# Side-chain swaps in a minibinder against orotidine 5-phosphate decarboxylase

The starting design was a 65-residue minibinder with three helices and a long loop between the second and third. It lay across helices and loops of orotidine 5-phosphate decarboxylase, a pyrimidine biosynthesis enzyme, here from the TACK group of archaea.

Target sequence: MKFNFPALQVALDVTDGKMAEDLALKCWVDDHVWIEAGTPLIKSVGVSVIGRLRRLLPDAVIFADMKCIDAGFVEAELASISGANLMSVLGIANDATILEAIKACRRYGTGVVVDLISTSNPLKRAFEVQELGIDIVCFHTGIDVQKYMGVSAYESLIDYISKACKSLNIPVAVAGGITLDKVRPLIDAGVKIIVVGSAITKSSDPRETTIKFVNEILR

Starting binder sequence: MSIAEMVVKNMTLEEVKEAIEYLEEALEDYDENGPDGILAPSAVEKVRKHLERLYERKKELEAQQ

Folding the sequences together gives this model.
Amino acid sequence: MKFNFPALQVALDVTDGKMAEDLALKCWVDDHVWIEAGTPLIKSVGVSVIGRLRRLLPDAVIFADMKCIDAGFVEAELASISGANLMSVLGIANDATILEAIKACRRYGTGVVVDLISTSNPLKRAFEVQELGIDIVCFHTGIDVQKYMGVSAYESLIDYISKACKSLNIPVAVAGGITLDKVRPLIDAGVKIIVVGSAITKSSDPRETTIKFVNEILR
Amino acid sequence: MSIAEMVVKNMTLEEVKEAIEYLEEALEDYDENGPDGILAPSAVEKVRKHLERLYERKKELEAQQ
Repeated sequence: MKFNFPALQVALDVTDGKMAEDLALKCWVDDHVWIEAGTPLIKSVGVSVIGRLRRLLPDAVIFADMKCIDAGFVEAELASISGANLMSVLGIANDATILEAIKACRRYGTGVVVDLISTSNPLKRAFEVQELGIDIVCFHTGIDVQKYMGVSAYESLIDYISKACKSLNIPVAVAGGITLDKVRPLIDAGVKIIVVGSAITKSSDPRETTIKFVNEILR
Repeated sequence: MSIAEMVVKNMTLEEVKEAIEYLEEALEDYDENGPDGILAPSAVEKVRKHLERLYERKKELEAQQ
């Protein structure tokens, strides 16, 4: 699987399909930009929104944030058939579910991302899931944790992220409250994918904001 | 065969019509609003090329009806 690293993944965590399509066209400004169908979007519209995005932007890298916890083959197959290049399985899922997702994804040429949100030892889990044969691991501080603890993924996970980038053999992604000033430190630590949601999608100018993030990633 | 050609080849007529309608509206918005509209300036030519593929596919599918 070949991608243009480092990448900016724009998380479309909206609930309206038309709004997601508009944001995708607005934000897809560079080949280093990935378009994510966020979990709320998929839950609101269904996996068909992935296909809608694919048909409008045939050359885009599309990530399906399935956050799969069970039925890994079924969910990975759904994302793949719908047109995703990548889909997510939770790191708290059983190894069997992750292996089933890998099995389906390999049939379709889809990448498996393991999202380490809510794992008790994210660095240990990252090594374990790497050995299962996943394609990308994501260190992720969730939106509710950010709100209640007053932290982003940078503050809460940077030590794990730094160690992971030095010792893992697969690309590392980071998600959760990433602001523009944190992009360079994360890239310099070895992060390959920066995931940004509301900082782009709720900004006054999502395109201009996306360009600012891309410039920092590629600087 | 490009990825875009493979995507279009697998589309139904209804899907082709929906994509055409959306992308035509996005280009009209670009013509009126330029960089302030839905389309990034860098995406305009890619969208025009994709619309040509969609028009050709629509013609093919309608001929099969």

Every structure and binding effect described here was predicted by computation, and none was measured.

The binder's A4, V7, M11, E15 and H50 gathered around target R54, R55 and P58, with E15 forming a salt bridge to R55. On helix 2, binder Y22 lay against target K18, E21, L25 and L56 and hydrogen-bonded to E21 and D22, while binder L23 rested on L56. The long loop covered target L25 and V29 and offered its backbone to target K26 and R207. On helix 3, binder K46 lay on target W28 and paired with target D31.

Each mutant carried one swap, named by binder position, and was compared with the working design, the best one up to that point.

## G37R

G37R was predicted to impair binding. In the long loop, arginine kept glycine's backbone hydrogen bond to target R207 but added no contact. Binder I38 lost its bond to R207, and binder Y22 its bond to the target E21 backbone. The loop may need glycine's flexibility, or a positive charge may sit poorly near R207.

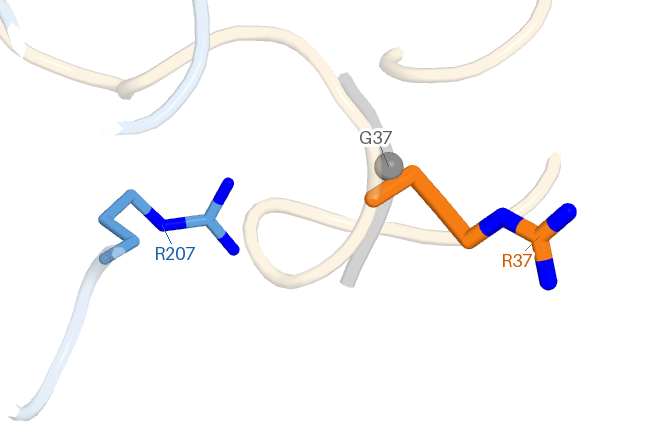
G37R beside target R207, with the old residue in gray, the new one in orange and target residues in blue. Dashes in these pictures mark polar contacts in a single prediction; a bond that most other predictions lack is treated as absent in the text.

## I38Y

The calculation disfavored I38Y. Isoleucine had packed on target D22 and L25 while its backbone bonded to target K26 and R207. Tyrosine lay on L25 and K26 without either bond, and binder A40 came off R207. The ring probably shifted the loop out of its hydrogen-bonding position.

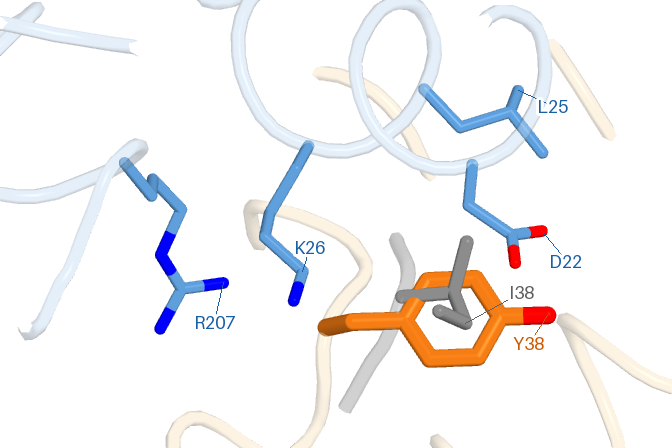
I38Y with target D22, L25, K26 and R207.

## A4I

A4I, in helix 1, was predicted to impair binding. Alanine had rested on target P58; isoleucine leaned on target R54 instead, and binder V7 lost touch with target R55. The branched side chain seems to have reseated the helix, trading contacts rather than adding them.

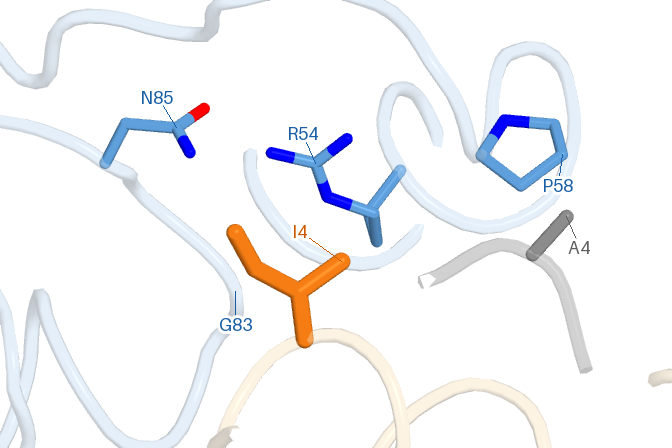
A4I with target R54, P58, G83 and N85, the old binder laid onto the new pose.

## A26G

A26G was disfavored by the calculation. This helix 2 alanine only grazed target L25, and glycine made no lasting contact. Binder L39 also left L25, binder A40 left target R207, and binder Y22 lost its bond to the target E21 backbone. Such scattered losses suggest that alanine helped position the helix and the following loop.

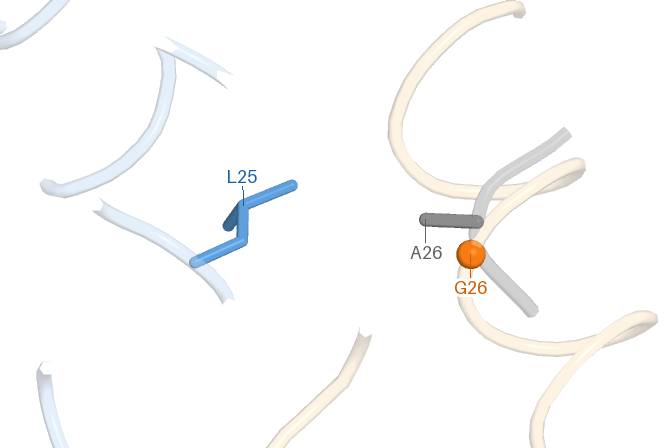
A26G beside target L25.

## I3P

I3P was predicted to improve binding and became the working design. Isoleucine had just brushed target P58, and proline had no steady contact, so the interface does not explain the gain. Proline is often comfortable in a helix's first turn and may have steadied the start of helix 1.

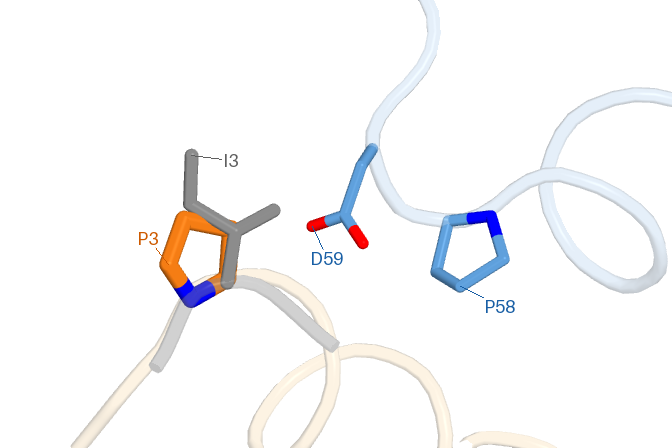
I3P with target P58 and D59.

## A19D

On the I3P background, A19D was predicted to impair binding severely. Alanine, in helix 2, had lightly touched target R55 and L56. Aspartate packed on R55 without forming a salt bridge, while binder Y22 lost target K18 and binder P41 lost target R207. A carboxylate pushed into this partly greasy spot probably shed water without adequate compensation.

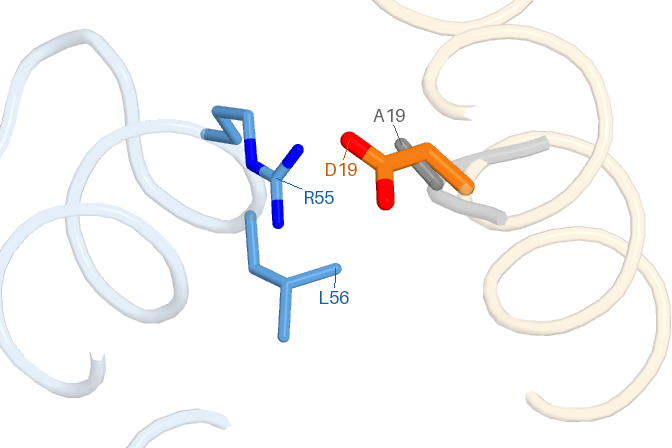
A19D with target R55 and L56.

## V7M

The calculation strongly disfavored V7M. Valine was by now resting on target R54 and P58, and methionine kept both while also reaching R55. These contacts do not account for the drop, although a long, flexible side chain may cost more to hold still than a compact one.

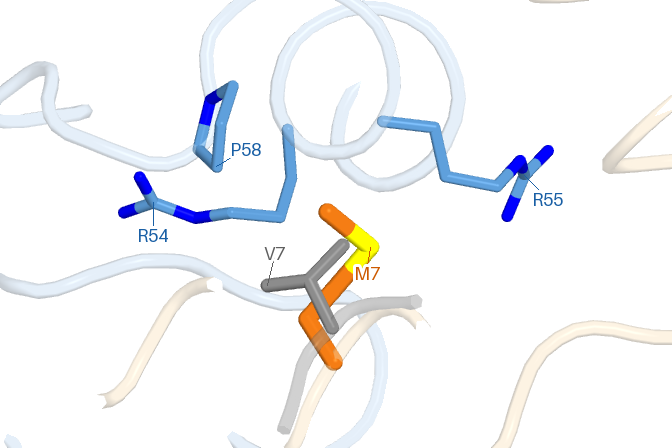
V7M with target R54, R55 and P58.

## L23Y

L23Y was predicted to impair binding greatly. Leucine had made a simple hydrophobic contact with target L56, whereas the tyrosine mutant could not be placed reliably on the target. That leaves no new contacts to interpret, but suggests that leucine's particular fit mattered.

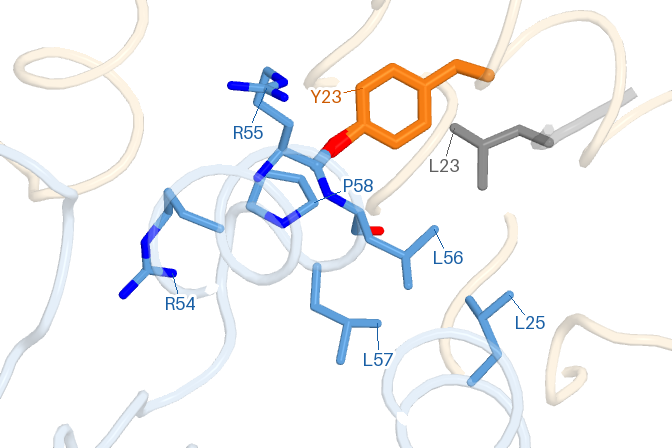
L23Y with target L25, R54, R55, L56, L57 and P58.

## A26F

A26F was heavily disfavored by the calculation. Phenylalanine turned alanine's glancing touch on target L25 into real packing, but binder I38 lost both L25 and target D22, and binder Y22 lost its bond to the D22 backbone. The ring appears to have gained its contact by displacing its neighbors.

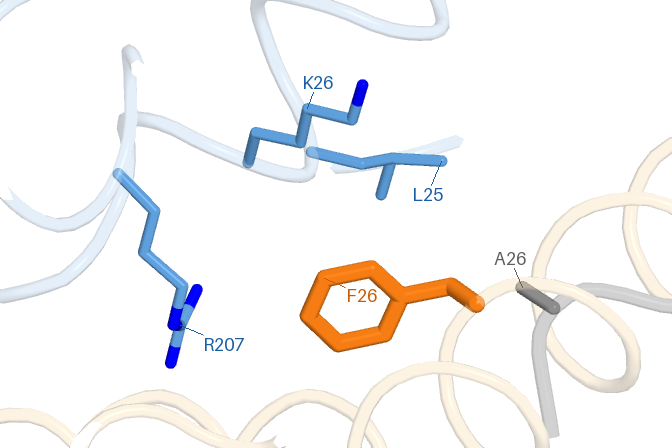
A26F with target L25, K26 and R207.

## A40K

A40K was predicted to impair binding sharply. Alanine had tucked the long loop against target V29 and R207; with lysine, the model settled on no trustworthy arrangement. A long, positive side chain plausibly suits neither a close approach to valine nor an arginine neighbor.

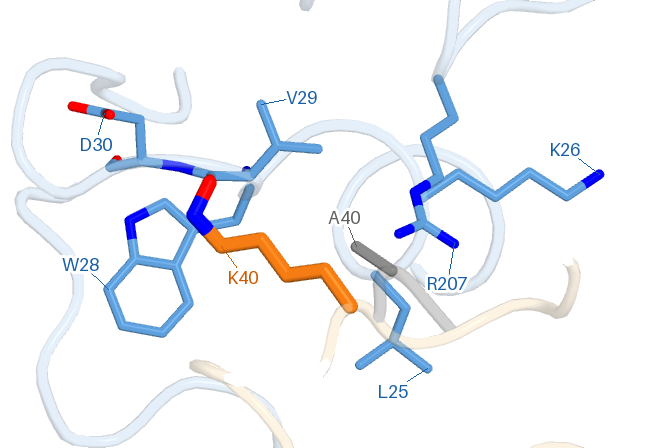
A40K with target L25, K26, W28, V29, D30 and R207.

## A26M

The calculation disfavored A26M by a wide margin. Methionine skimmed target D22 in place of alanine's light contact with target L25. Binder A40 gained a backbone hydrogen bond to L25, but binder I38 and L39 both stopped packing there. Even a flexible side chain apparently disturbed the loop's seating.

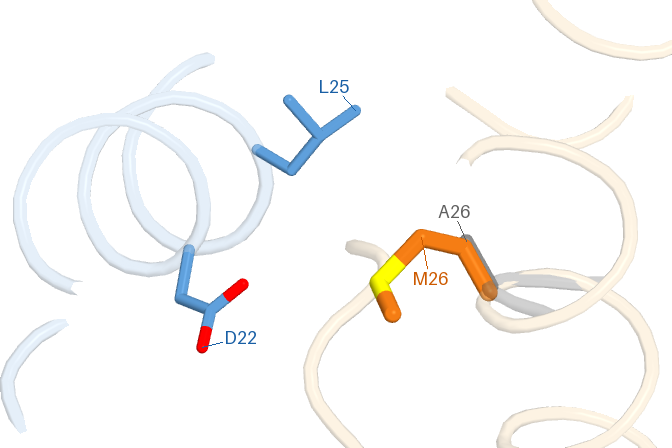
A26M with target D22 and L25.

## L23W

L23W was predicted to impair binding badly. As with tyrosine, giving up leucine's contact with target L56 left the binder's placement uncertain. The broad indole may have been a poor match for the space that leucine filled.

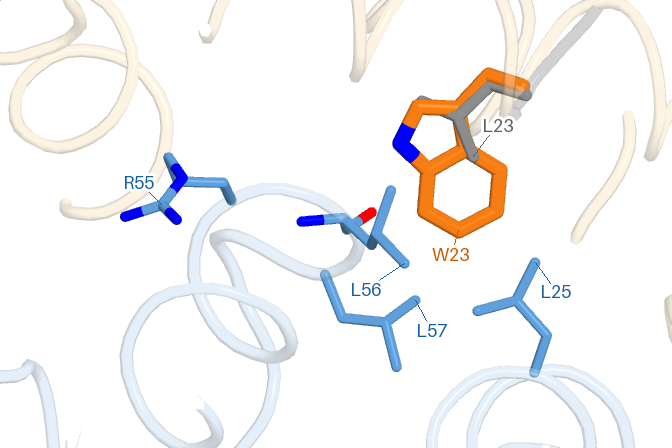
L23W laid onto the earlier design's pose, with target L25, R55, L56 and L57.

## L23M

L23M was strongly disfavored by the calculation. Methionine is hydrophobic and close to leucine in size, yet it too gave no dependable model of the complex. Bulk alone therefore seems an insufficient explanation at this position. Leucine's branched shape may matter, either against target L56 or within the binder's own fold.

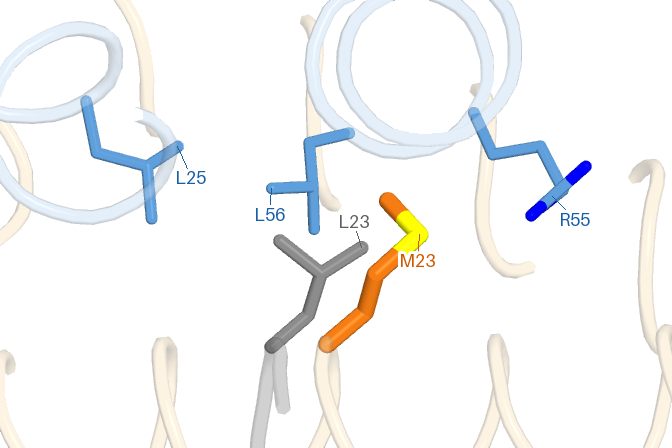
L23M with target L25, R55 and L56.

## H50Y

The calculation favored H50Y, which joined I3P in the working design. On helix 3, histidine had hydrogen-bonded to the backbone of target R55 and packed on target P58. Tyrosine kept both interactions and also packed on R55. Its longer aromatic side chain probably covered more of the arginine while still supplying a hydrogen-bond donor.

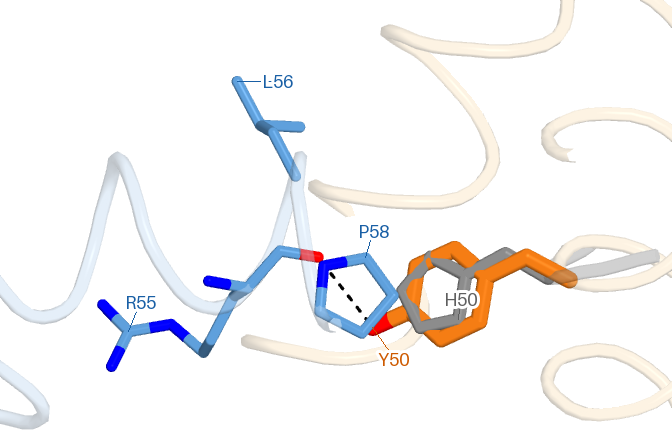
H50Y with target R55, L56 and P58.

## A19D with H50Y in place

Tried on the updated working design, A19D was again predicted to impair binding severely. Alanine still sat lightly against target R55 and L56, but this time the aspartate mutant had no credible docked position. The result on both backgrounds suggests that a nearby arginine is not enough to make an acid welcome.

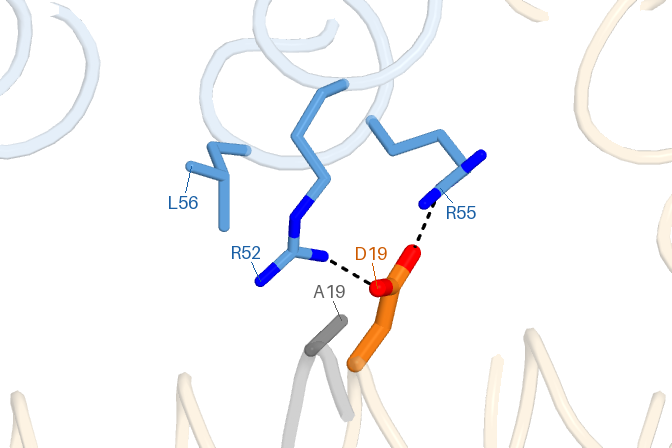
A19D with target R52, R55 and L56.

## A26I

A26I was strongly disfavored by the calculation. Isoleucine packed on target L25, which alanine had only grazed, but the contacts of helix 1 changed. Binder P3 left target S80 and Y108, which it had reached in the working design, binder A4 moved from target R54 to P58, and binder V7 picked up target R55. Extra bulk may have tilted the binder. With every replacement tried here faring worse, alanine looks like a well-sized spacer.

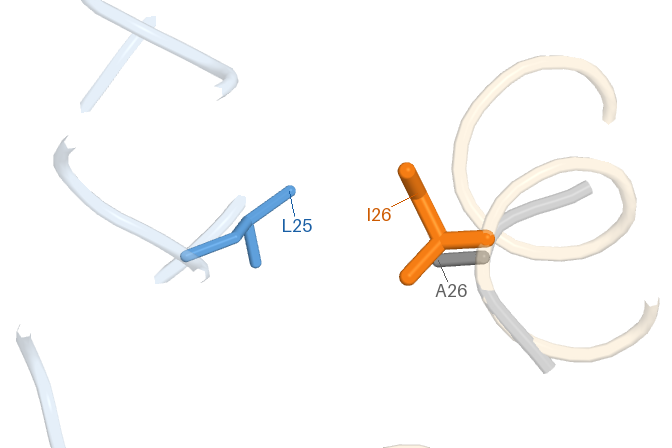
A26I beside target L25.

## S42F

S42F was predicted to improve binding and was carried forward. Serine, early in helix 3, had hydrogen-bonded to the backbone of target V29. Phenylalanine gave up that bond and spread across target W28, V29, D30 and D31. Binder A43 also gained contact with W28, while binder K46 lost its salt bridge to target D31. Covering this loop apparently outweighed the polar interactions, for which water would have competed.

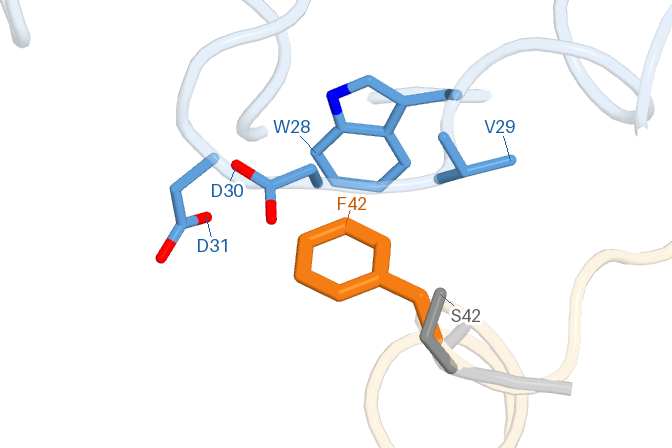
S42F with target W28, V29, D30 and D31.

## The final design

The best design combined I3P, H50Y and S42F. The calculation favored it by a wide margin over the start and modelled its interface with confidence.

Final binder sequence: MSPAEMVVKNMTLEEVKEAIEYLEEALEDYDENGPDGILAPFAVEKVRKYLERLYERKKELEAQQ

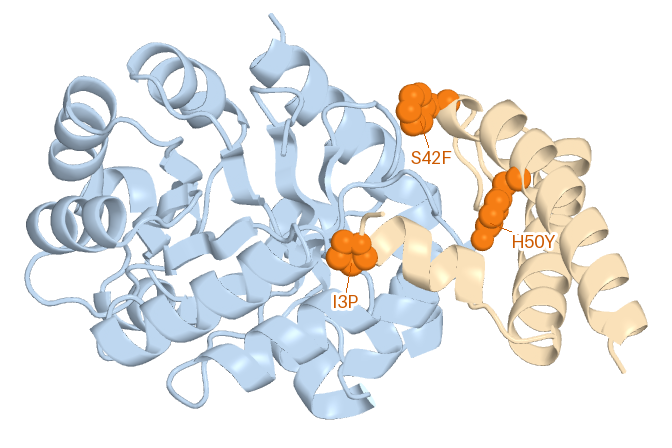
The whole final complex, with the target in pale blue, the binder in pale orange and the side chains that differ from the start as orange spheres.

## What this target wants from a binder

The predictions favor a closely fitted hydrophobic center over target L25 and L56, supplied by binder Y22, L23, I38 and L39. Leucine at 23 and isoleucine at 38 beat every replacement tried, and alanine was preferred at the neighboring positions 19 and 26. Binder Y22, never varied, also hydrogen-bonded to target E21 and D22. The long loop did best with G37 and A40 retained and its backbone bonded to target K26 and R207.

On either side of that center, the calculation favors aromatic rings on helix 3: phenylalanine at 42 over the target loop from W28 to D31, and tyrosine at 50 against target R55 and P58. Along helix 1 it prefers proline at 3 and compact A4 and V7 near target R54. Binder E15, also never varied, kept its salt bridge to target R55.

The predictions argue against an acid at binder position 19, long positive side chains at 37 and 40 near target R207, extra bulk at 4, 7, 26 or 38, and glycine at 26. Added contact tended to be favored where it left the central packing and the loop's hydrogen bonds intact, though V7M showed that touching more of the target is no guarantee.